The target is gas vesicle protein F (GvpF) from Haloferax mediterranei: MSDNLYTYGVIEQEDIELEIDGVAGAERVYTVDYRTLSAVVSDIDTTDPERTDEDVQVHNTVLQHVLEYDGGRTVVPMSFGMAFKNGRTLKGVMRGARRALRSALNDIEGTVELGVKIITSSEGGVSHDAIRADIGDRLSELSINETENDLFSDRLVVNKSYLVARDRRDDFDAAIDTIEEEYGDELTVQYTGPWAPYNFVDIHIGADQQRGR

The starting binder is an antibody Fv: VH: EVQLVESGGGLVKPGGSLRLSCAASGFTFSKYAMHWVRQTPEKRLEWVATISSGGSHTWFPDSVKGRFTISRDNAKNSLYLQMNSLRAEDTAVYYCARWTYYDSQKEHKAFDVWGQGTTVTVSS VL: DIVMTQTPLSLSVTPGQPASISCKSSQYLYHSINEDYLNWYLQKPGQSPQLLIYYVSKRASGVPDRFSGSGSGTDFTLKISRVEAEDVGVYYCMQATHRPYTFGGGTKVEIK

Predicted complex (target, then binder):
């Protein structure tokens, strides 16, 4: 039995134990404390887990579950594959990254990330600029921040990530529903999330530790 | 057979201009975003320009922004790179590259087809 | 700009033996939850680059299963389980998560 820990993310100190599917066949997700922080982890037999589509999806599902579990919390996500030999090693990494982790938790406190893609059903008939302005104004009003992603396809008129306060989430959901009703079959809306706010924090803790190895 | 064929390379003096063309065949050109990527004499690969499938959006790195323009003619299955104010560091083999098809469900963001390249030499 | 650092710069491999190439980014490559747009290209002698691996681990059409990609965050790896003569060339990683899109400096793979 190894002491290796696979890490999904970091939260404010809280005791969590969940019997859910984890990476590499783990059946339990729990927390390891360091001061005011907790790492969300599973037991794992290696420090170099294979990156498969299935396990990437499991990693994301665990993060979503923790994000929403028992009233929800702020989650700083880790990249796939962050595994440590034992709890002592993990706590040492958290110690070294404590200021960055605290700053990230503060920056995204009480928020989630929501993804929105708007695809027109045809290339003509409706002004893309008018749609983009209308939808942009409505969703931006309901968000704290947004990022723009590339519009590689002529039919892709909106491709944005939104940082949304949890208490505005229902308003944002309703705005999406209203947009779908008003435009009908002229648009397809891809609405994703909630996610830990990957696009709205300067999160390089896993990256810094990987480069520091 | 999917094919991209570049042309228009040559020798040009610093400060000069050159227009590259890329002829596409074997696929529905208008469905794909397209790029120019160059390879320096030192064999480094550098992204140079991107144009959306309908031509309404373009993107450039700072090293060429304001000097290069990218355009396409979907009726002629053709991609173009207009290079102005050329510098010695623009010397490279220029490749036309096709972006992966945007499936509304997934983005893969890769250059899945490359042309054979056309050589641009900027020298006095 | 995101710097992509490849190691080793060159690799001499006995036919049939494995090879491994490292690519490290100067920044985190997530575009969204675990969507790392990290690609690998092979440029065979005298040829244009060709797509080998995209989205970290997905093989492009026609690429043999002896090629595999892995990694996340800033650390990525291309593995060739059994190097063959046709695998010689220069391997480049590339990130497409953040503009400007950037390539690694290349790793030359030779048979010996």
């Amino acid at each position: 039995m190894s002491d290796n820990l696979y890490t999904y993310g970091v939260i404010e100190q809280e005791d969590i134990e969940l019997e859910i599917d984890g990476v590499a066949g783990a059946e339990r997700v729990y927390t390891v404390d360091y001061r005011t922080l907790s790492a969300v982890v599973s037991d794992i037999d290696t420090t170099d887990p294979e990156r498969t589509d299935e396990d990437v999806q499991v990693h994301n599902t665990v993060l979503q579950h923790v994000l929403e579990y028992d009233g929800g919390r702020t989650v700083v996500p880790m990249s796939f594959g962050m595994a440590f030999k034992n709890g002592r090693t993990l706590k040492g990494v958290m110690r070294g990254a404590r200021r960055a982790l605290r700053s990230a938790l503060n920056d995204i406190e009480g928020t989630v990330e929501l993804g929105v893609k708007i695809i027109t059903s045809s290339e003509g008939g409706v002004s893309h600029d008018a749609i983009r302005a209308d939808i942009g104004d409505r969703l931006s009003e309901l968000s704290i921040n947004e990022t723009e992603n590339d519009l590689f396809s002529d039919r892709l008129v909106v491709n944005k990530s939104y940082l949304v306060a949890r208490d505005r989430r229902d308003d944002f959901d309703a705005a999406i529903d209203t947009i779908e009703e008003e435009y009908g079959d002229e648009l397809t809306v891809q609405y994703t999330g909630p996610w830990a706010p990957y696009n709205f924090v300067d999160i390089h803790i896993g990256a810094d530790q990987q480069r520091g190895r | 057979e999917v094919q991209l064929v570049e042309s228009g390379g040559g020798l040009v003096k610093p400060g000069g201009s050159l227009r590259l063309s890329c002829a596409a065949s074997g696929f529905t050109f208008s469905k794909y975003a397209m790029h120019w990527v160059r390879q320096t004499p030192e064999k480094r690969l550098e992204w140079v320009a991107t144009i959306s499938s309908g031509g309404s959006h373009t993107w450039f790195p700072d090293s060429v922004k304001g000097r290069f323009t990218i355009s396409r003619d979907n009726a002629k299955n053709s991609l173009y790179l207009q290079m102005n104010s050329l510098r010695a560091e623009d010397t490279a083999v220029y490749y036309c590259a096709r972006w992966t098809y945007y499936d509304s469900q997934k983005e893969h963001k890769a250059f899945d087809v490359w042309g054979q390249g056309t050589t641009v030499t900027v020298s006095s | 700009d995101i710097v992509m650092t490849q190691t080793p710069l060159s690799l001499s491999v006995t036919p049939g033996q494995p090879a491994s190439i490292s690519c490290k980014s100067s920044q985190y490559l997530y575009h969204s939850i675990n969507e790392d747009y990290l690609n690998w290209y092979l440029q065979k002698p005298g040829q244009s680059p060709q797509l080998l691996i995209y989205y970290v681990s997905k093989r492009a059409s026609g690429v043999p299963d002896r090629f595999s990609g892995s990694g996340s965050g800033t650390d990525f790896t291309l593995k060739i389980s059994r190097v063959e003569a046709e695998d010689v060339g220069v391997y480049y990683c590339m990130q497409a998560t953040h503009r400007p899109y950037t390539f690694g400096g290349g790793t030359k793979v030779e048979i010996k």

The heavy chain (HC) gathers around a target loop running from D150 to L156, where the aromatic F152 lies between acidic D150 and D154. The light chain (LC) also reaches D150, and covers a second area that includes target R51, D53, N60, W195 and Y198.

Binder residues are labelled HC or LC, and unlabelled residues belong to the target. Numbering is sequential along each chain. All structures and binding outcomes here are computed predictions, not measurements. Each variant is compared with the parent sequence, meaning the best design so far.

## Variant 1

HC S52, in CDR-H2, rests against target F152. Would you expect HC S52V to destabilise the complex?

Probably yes: the prediction leans towards a less stable complex, and the parent sequence stays. The variant cannot be placed reliably on the target. Valine replaces a small hydroxyl-bearing side chain with a branched, nonpolar one, which may fit poorly so near the target loop.

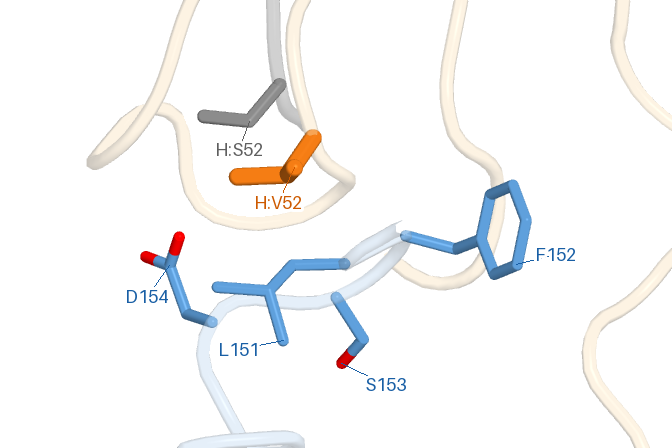
HC S52V beside target L151 to D154, with the old side chain in gray, the new one in orange and target residues in blue. The close-ups each come from a single predicted structure, whose polar contacts are dashed; only those that persist from model to model count as bonds in the text.

## Variant 2

HC S53 hydrogen-bonds to the backbone of target F152 and D154, while HC K109, in CDR-H3, only grazes D150 and F152. If you were ordering HC S53K with HC K109Q, would you expect better or worse binding?

Worse; predicted binding drops, and neither mutation is kept. The modelled placement is uncertain. A long lysine may disturb the close backbone pairing, and glutamine removes a positive charge near D150, so either could be responsible.

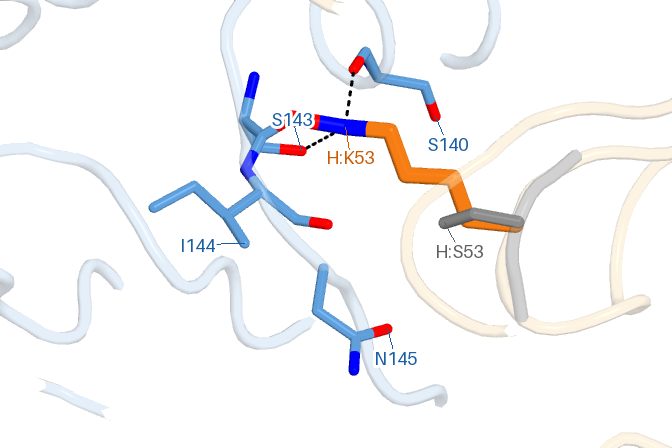
HC S53K, with the parent binder overlaid on the variant's pose and target S140, S143, I144 and N145 drawn.

## Variant 3

HC K109 makes only glancing contact with target D150 and F152, and LC Y28, in CDR-L1, lies against H204. Can you tell whether HC K109R with LC Y28R leaves binding better or worse?

Better, by prediction, and this becomes the parent sequence. HC R109 forms a salt bridge with D150 and packs against F152. LC R28 hydrogen-bonds to S79 and the backbone of I203 and I205. Arginine's long reach and flat, hydrogen-donating tip plausibly suit both sites, though the contributions cannot be separated.

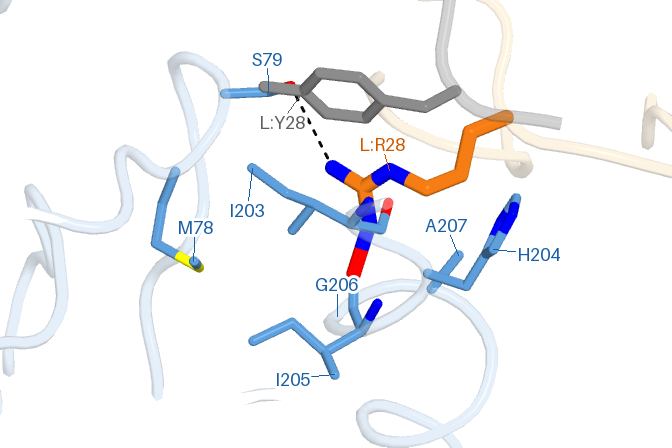
LC Y28R with target M78, S79 and I203 to A207.

## Variant 4

HC S104, in CDR-H3, touches target I119 and hydrogen-bonds through its backbone to Q190. LC D36, in CDR-L1, forms a salt bridge with R51. Would HC S104N with LC D36E help or hurt the interaction?

Neither, really; predicted binding is about the same, and the parent sequence stands. Both new residues repeat the contacts of the old ones, which may be why slightly longer side chains of similar chemistry change little.

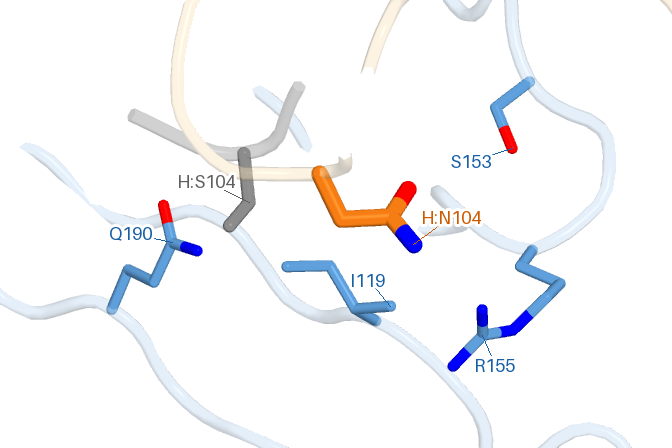
HC S104N with target I119, S153, R155 and Q190.

## Variant 5

LC Y101, in CDR-L3, just brushes target D150 and F152 in the parent sequence. Does the binder bind better with LC Y101K?

No, it is predicted to bind far worse, and the mutation is dropped. No dependable binding arrangement emerges, and the tyrosine's light contacts do not explain so large a loss. Lysine might look attractive near acidic D150, but the ring may be needed to support the neighbouring binder loops.

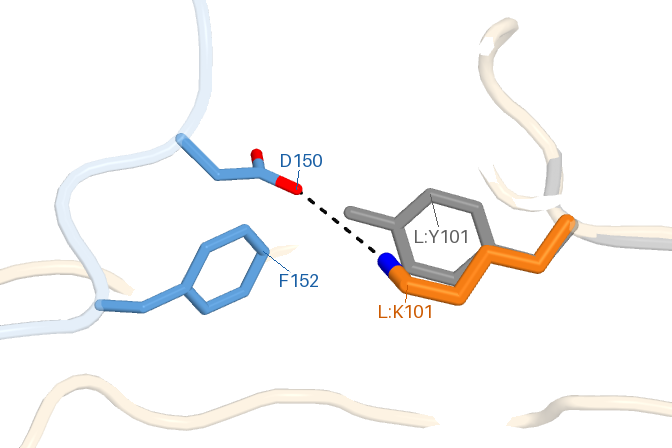
LC Y101K, with the parent binder overlaid on the variant's pose and target D150 and F152 drawn.

## Variant 6

HC R109 pairs with target D150 and leans on F152, while LC K58, in CDR-L2, forms a salt bridge with D53. Could you say whether HC R109K with LC K58E is a favourable change?

No, it is strongly unfavourable in the prediction, so the parent sequence stays. The complex is too uncertain for its contacts to be read. Glutamate would face D53 with a like charge, and lysine at HC 109 made little contact earlier. Both salt bridges may therefore be lost.

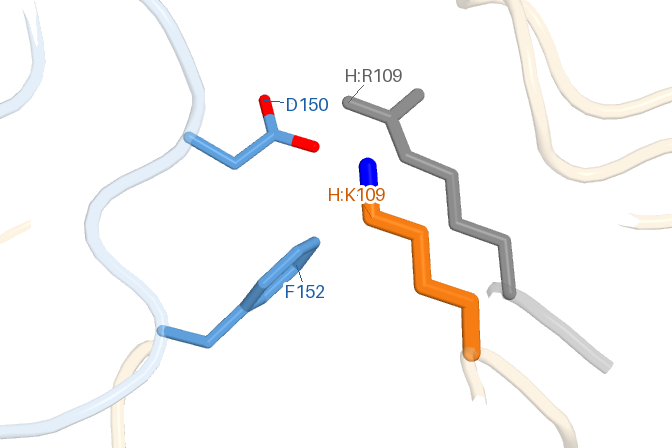
HC R109K with target D150 and F152.

## Variant 7

HC S104 contacts target I119 and Q190, and LC I33, in CDR-L1, sits against H59, N60 and Y198. Would you expect HC S104F with LC I33L to destabilise the complex?

No, the complex is predicted to be far more stable, and both mutations join the parent sequence. HC F104 keeps the old contacts and extends across S153, R155 and L156. LC L33 packs against N60, W195 and Y198, and its backbone hydrogen-bonds to N60. Fuller burial of nonpolar surface is a likely reason, although neither mutation is tested alone.

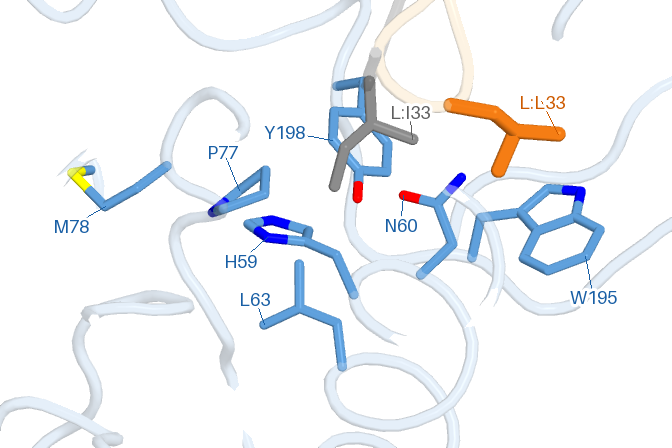
LC I33L among target residues including H59, N60, W195 and Y198.

## Variant 8

HC H57, in CDR-H2, touches target L151, and HC K106, in CDR-H3, forms a salt bridge with D53. Before ordering HC H57W with HC K106M, would you expect it to bind better or worse?

Neither; computed binding is about the same, and the pair is not kept. HC W57 reaches H128, R132 and V157 as well as L151, and hydrogen-bonds to the L156 backbone. HC M106 loses the salt bridge. The gain and loss may cancel, or both may matter little.

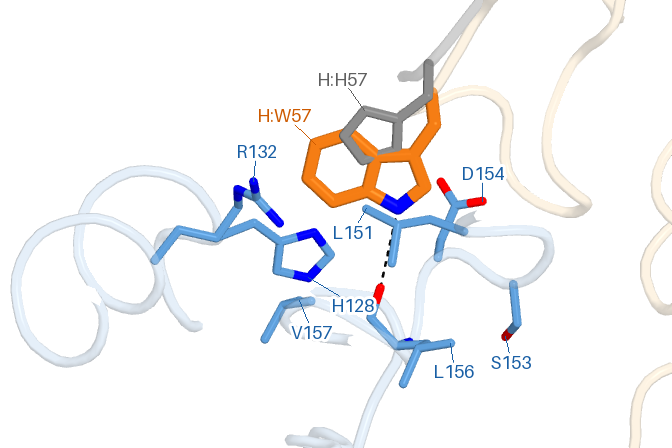
HC H57W among target residues including H128, R132, L151, L156 and V157.

## Variant 9

HC S56, in CDR-H2, hydrogen-bonds to target D154 through both backbone and side chain. HC Q105, in CDR-H3, scarcely meets K117 and Q190. Does HC S56E with HC Q105W leave binding better or worse?

Neither; modelled binding looks about equal, and the parent sequence is unchanged. HC E56 gains a salt bridge with R132 and a hydrogen bond to H128, but lies near acidic D129. HC W105 rests on Q190. Part of the CDR-H2 network around D154 is lost, so the variant seems to trade one set of contacts for another.

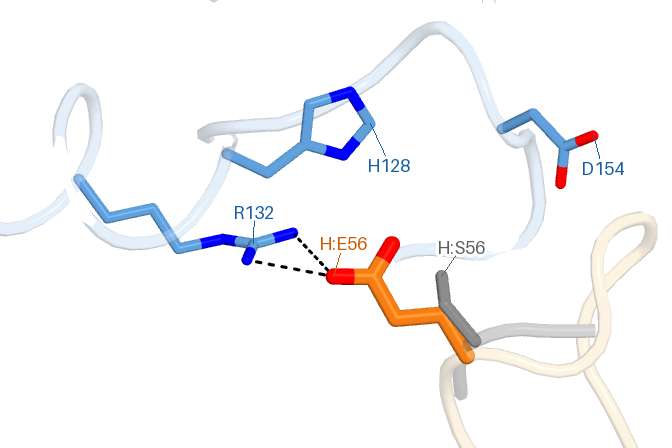
HC S56E with target H128, R132 and D154.

## Variant 10

HC S52 now hydrogen-bonds to target D154 as well as touching F152. Would HC S52H help or hurt the interaction?

It hurts greatly in the prediction and is discarded. The binder finds no convincing position on the target. Since valine is probably worse too, this position appears to need serine's small size, its hydroxyl, or both.

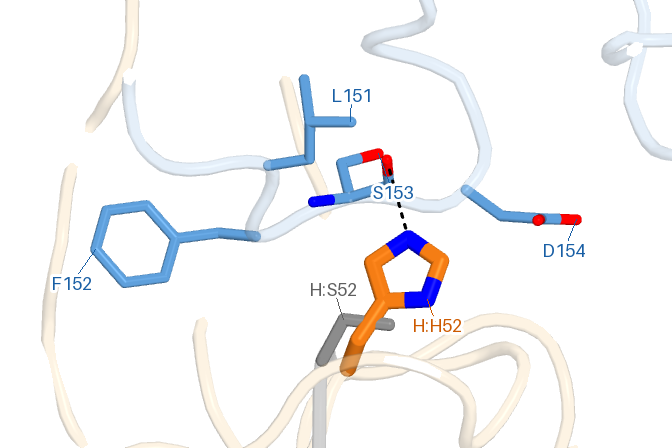
HC S52H with target L151, F152, S153 and D154.

## Variant 11

HC H57 and HC W59, both in CDR-H2, lie against target L151. Does the binder bind better with HC H57Y and HC W59Y?

Yes, predicted binding improves, and this becomes the parent sequence. HC Y57 packs against R132 and L151 and hydrogen-bonds to R132 and the L156 backbone. HC Y59 meets D150 and hydrogen-bonds to the L151 backbone. Tyrosine offers a ring and a hydroxyl together, which probably suits this partly polar surface. The gain belongs to the pair.

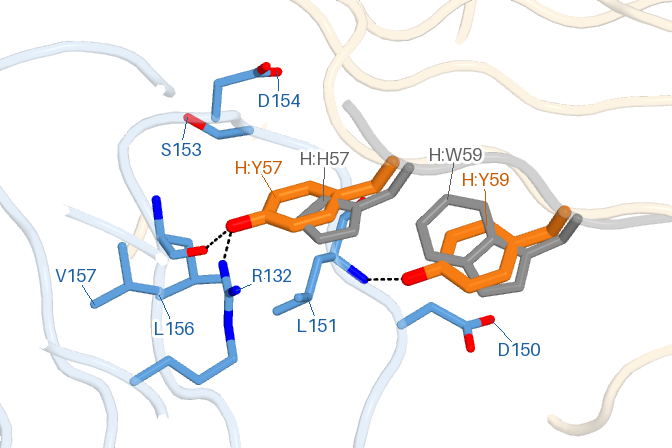
HC H57Y and HC W59Y among target residues including R132, D150, L151 and L156.

## Variant 12

HC K106 now only skims target D53, while LC H31, in CDR-L1, packs against N149 and hydrogen-bonds to it. Could you say whether HC K106N with LC H31T favours binding?

It is predicted to be neutral, and neither mutation is carried forward. HC N106 has no lasting target contact, and LC T31 merely grazes Y198. Giving up the N149 contacts at little apparent cost suggests that they are not essential.

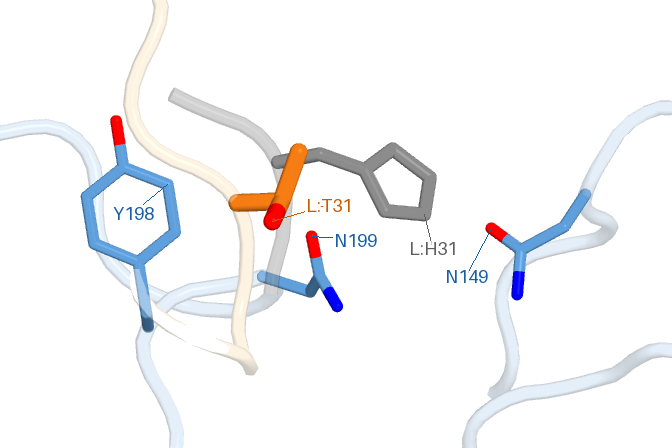
LC H31T with target N149, Y198 and N199.

## Variant 13

HC T50, in CDR-H2, sits against target F152. LC L33 packs against N60, W195 and Y198, with a backbone hydrogen bond to N60. Would you expect HC T50W with LC L33D to destabilise the complex?

Yes, the complex is predicted to be far less stable, and the parent sequence stays. There is no trustworthy pose to inspect. Tryptophan may crowd F152, and aspartate would bring a charge against aromatic surface, where shedding its water is costly. Either or both could explain the loss.

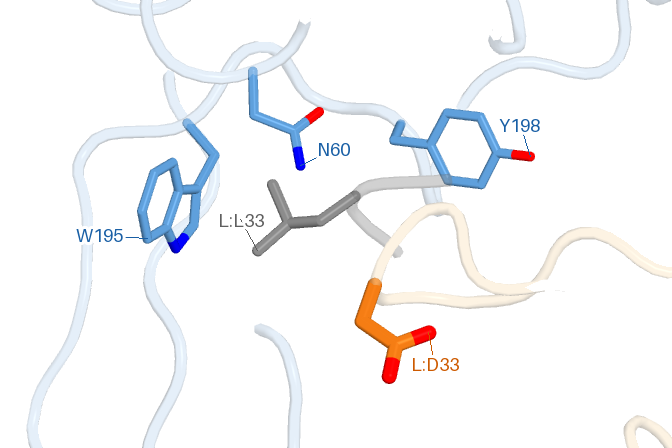
LC L33D with target N60, W195 and Y198.

## Variant 14

HC G54, in CDR-H2, hydrogen-bonds through its backbone to target D154. If you ordered HC G54Y, should you expect better or worse binding?

Neither; predicted binding is about the same, and the mutation is not kept. HC Y54 preserves the backbone bond and adds packing against D154. There seems to be room for a ring here, but little to gain from laying it against an aspartate.

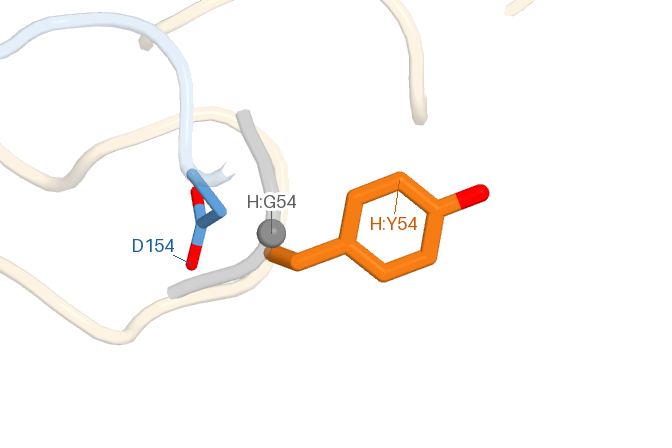
HC G54Y with target D154.

## What the target wants

The best design is variant 11, which is predicted to bind far better than the start. It carries HC H57Y, HC W59Y, HC S104F, HC K109R, LC Y28R and LC I33L.

Its sequence is: VH: EVQLVESGGGLVKPGGSLRLSCAASGFTFSKYAMHWVRQTPEKRLEWVATISSGGSYTYFPDSVKGRFTISRDNAKNSLYLQMNSLRAEDTAVYYCARWTYYDFQKEHRAFDVWGQGTTVTVSS VL: DIVMTQTPLSLSVTPGQPASISCKSSQRLYHSLNEDYLNWYLQKPGQSPQLLIYYVSKRASGVPDRFSGSGSGTDFTLKISRVEAEDVGVYYCMQATHRPYTFGGGTKVEIK

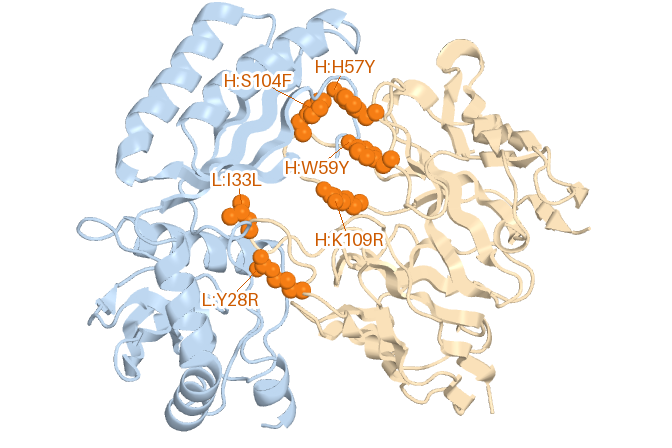
The whole final complex, with the target in pale blue, the binder in pale orange and side chains that differ from the start as orange spheres.

The predictions favour a close fit around the target loop from D150 to L156. Small HC A33, HC T50 and HC S52 surround F152 together with aromatic HC W99 and HC Y102. The serines and glycines from HC 52 to 56 offer hydrogen bonds to D154, while HC R109 and LC R99 pair with D150. Around this core, the favoured design has tyrosines at HC 57 and 59 and phenylalanine at HC 104.

Across the rest of the site, the predictions favour leucine at LC 33 against W195 and Y198, and arginine at LC 28 to reach target backbone near H204. LC D36 and LC K58 supply opposite charges to R51 and D53. All the retained mutations arrive in pairs, so their individual worth is inferred.

The predictions argue against larger side chains at HC 52 and lysine in place of LC Y101. Paired mutations also caution against bulk at HC 50, lysine at HC 53, losing arginine at HC 109, and acidic residues at LC 33 or 58. HC 54, 56, 105 and 106 and LC 31 appear more tolerant, but the changes tried there bring no clear predicted gain, even when they add contacts.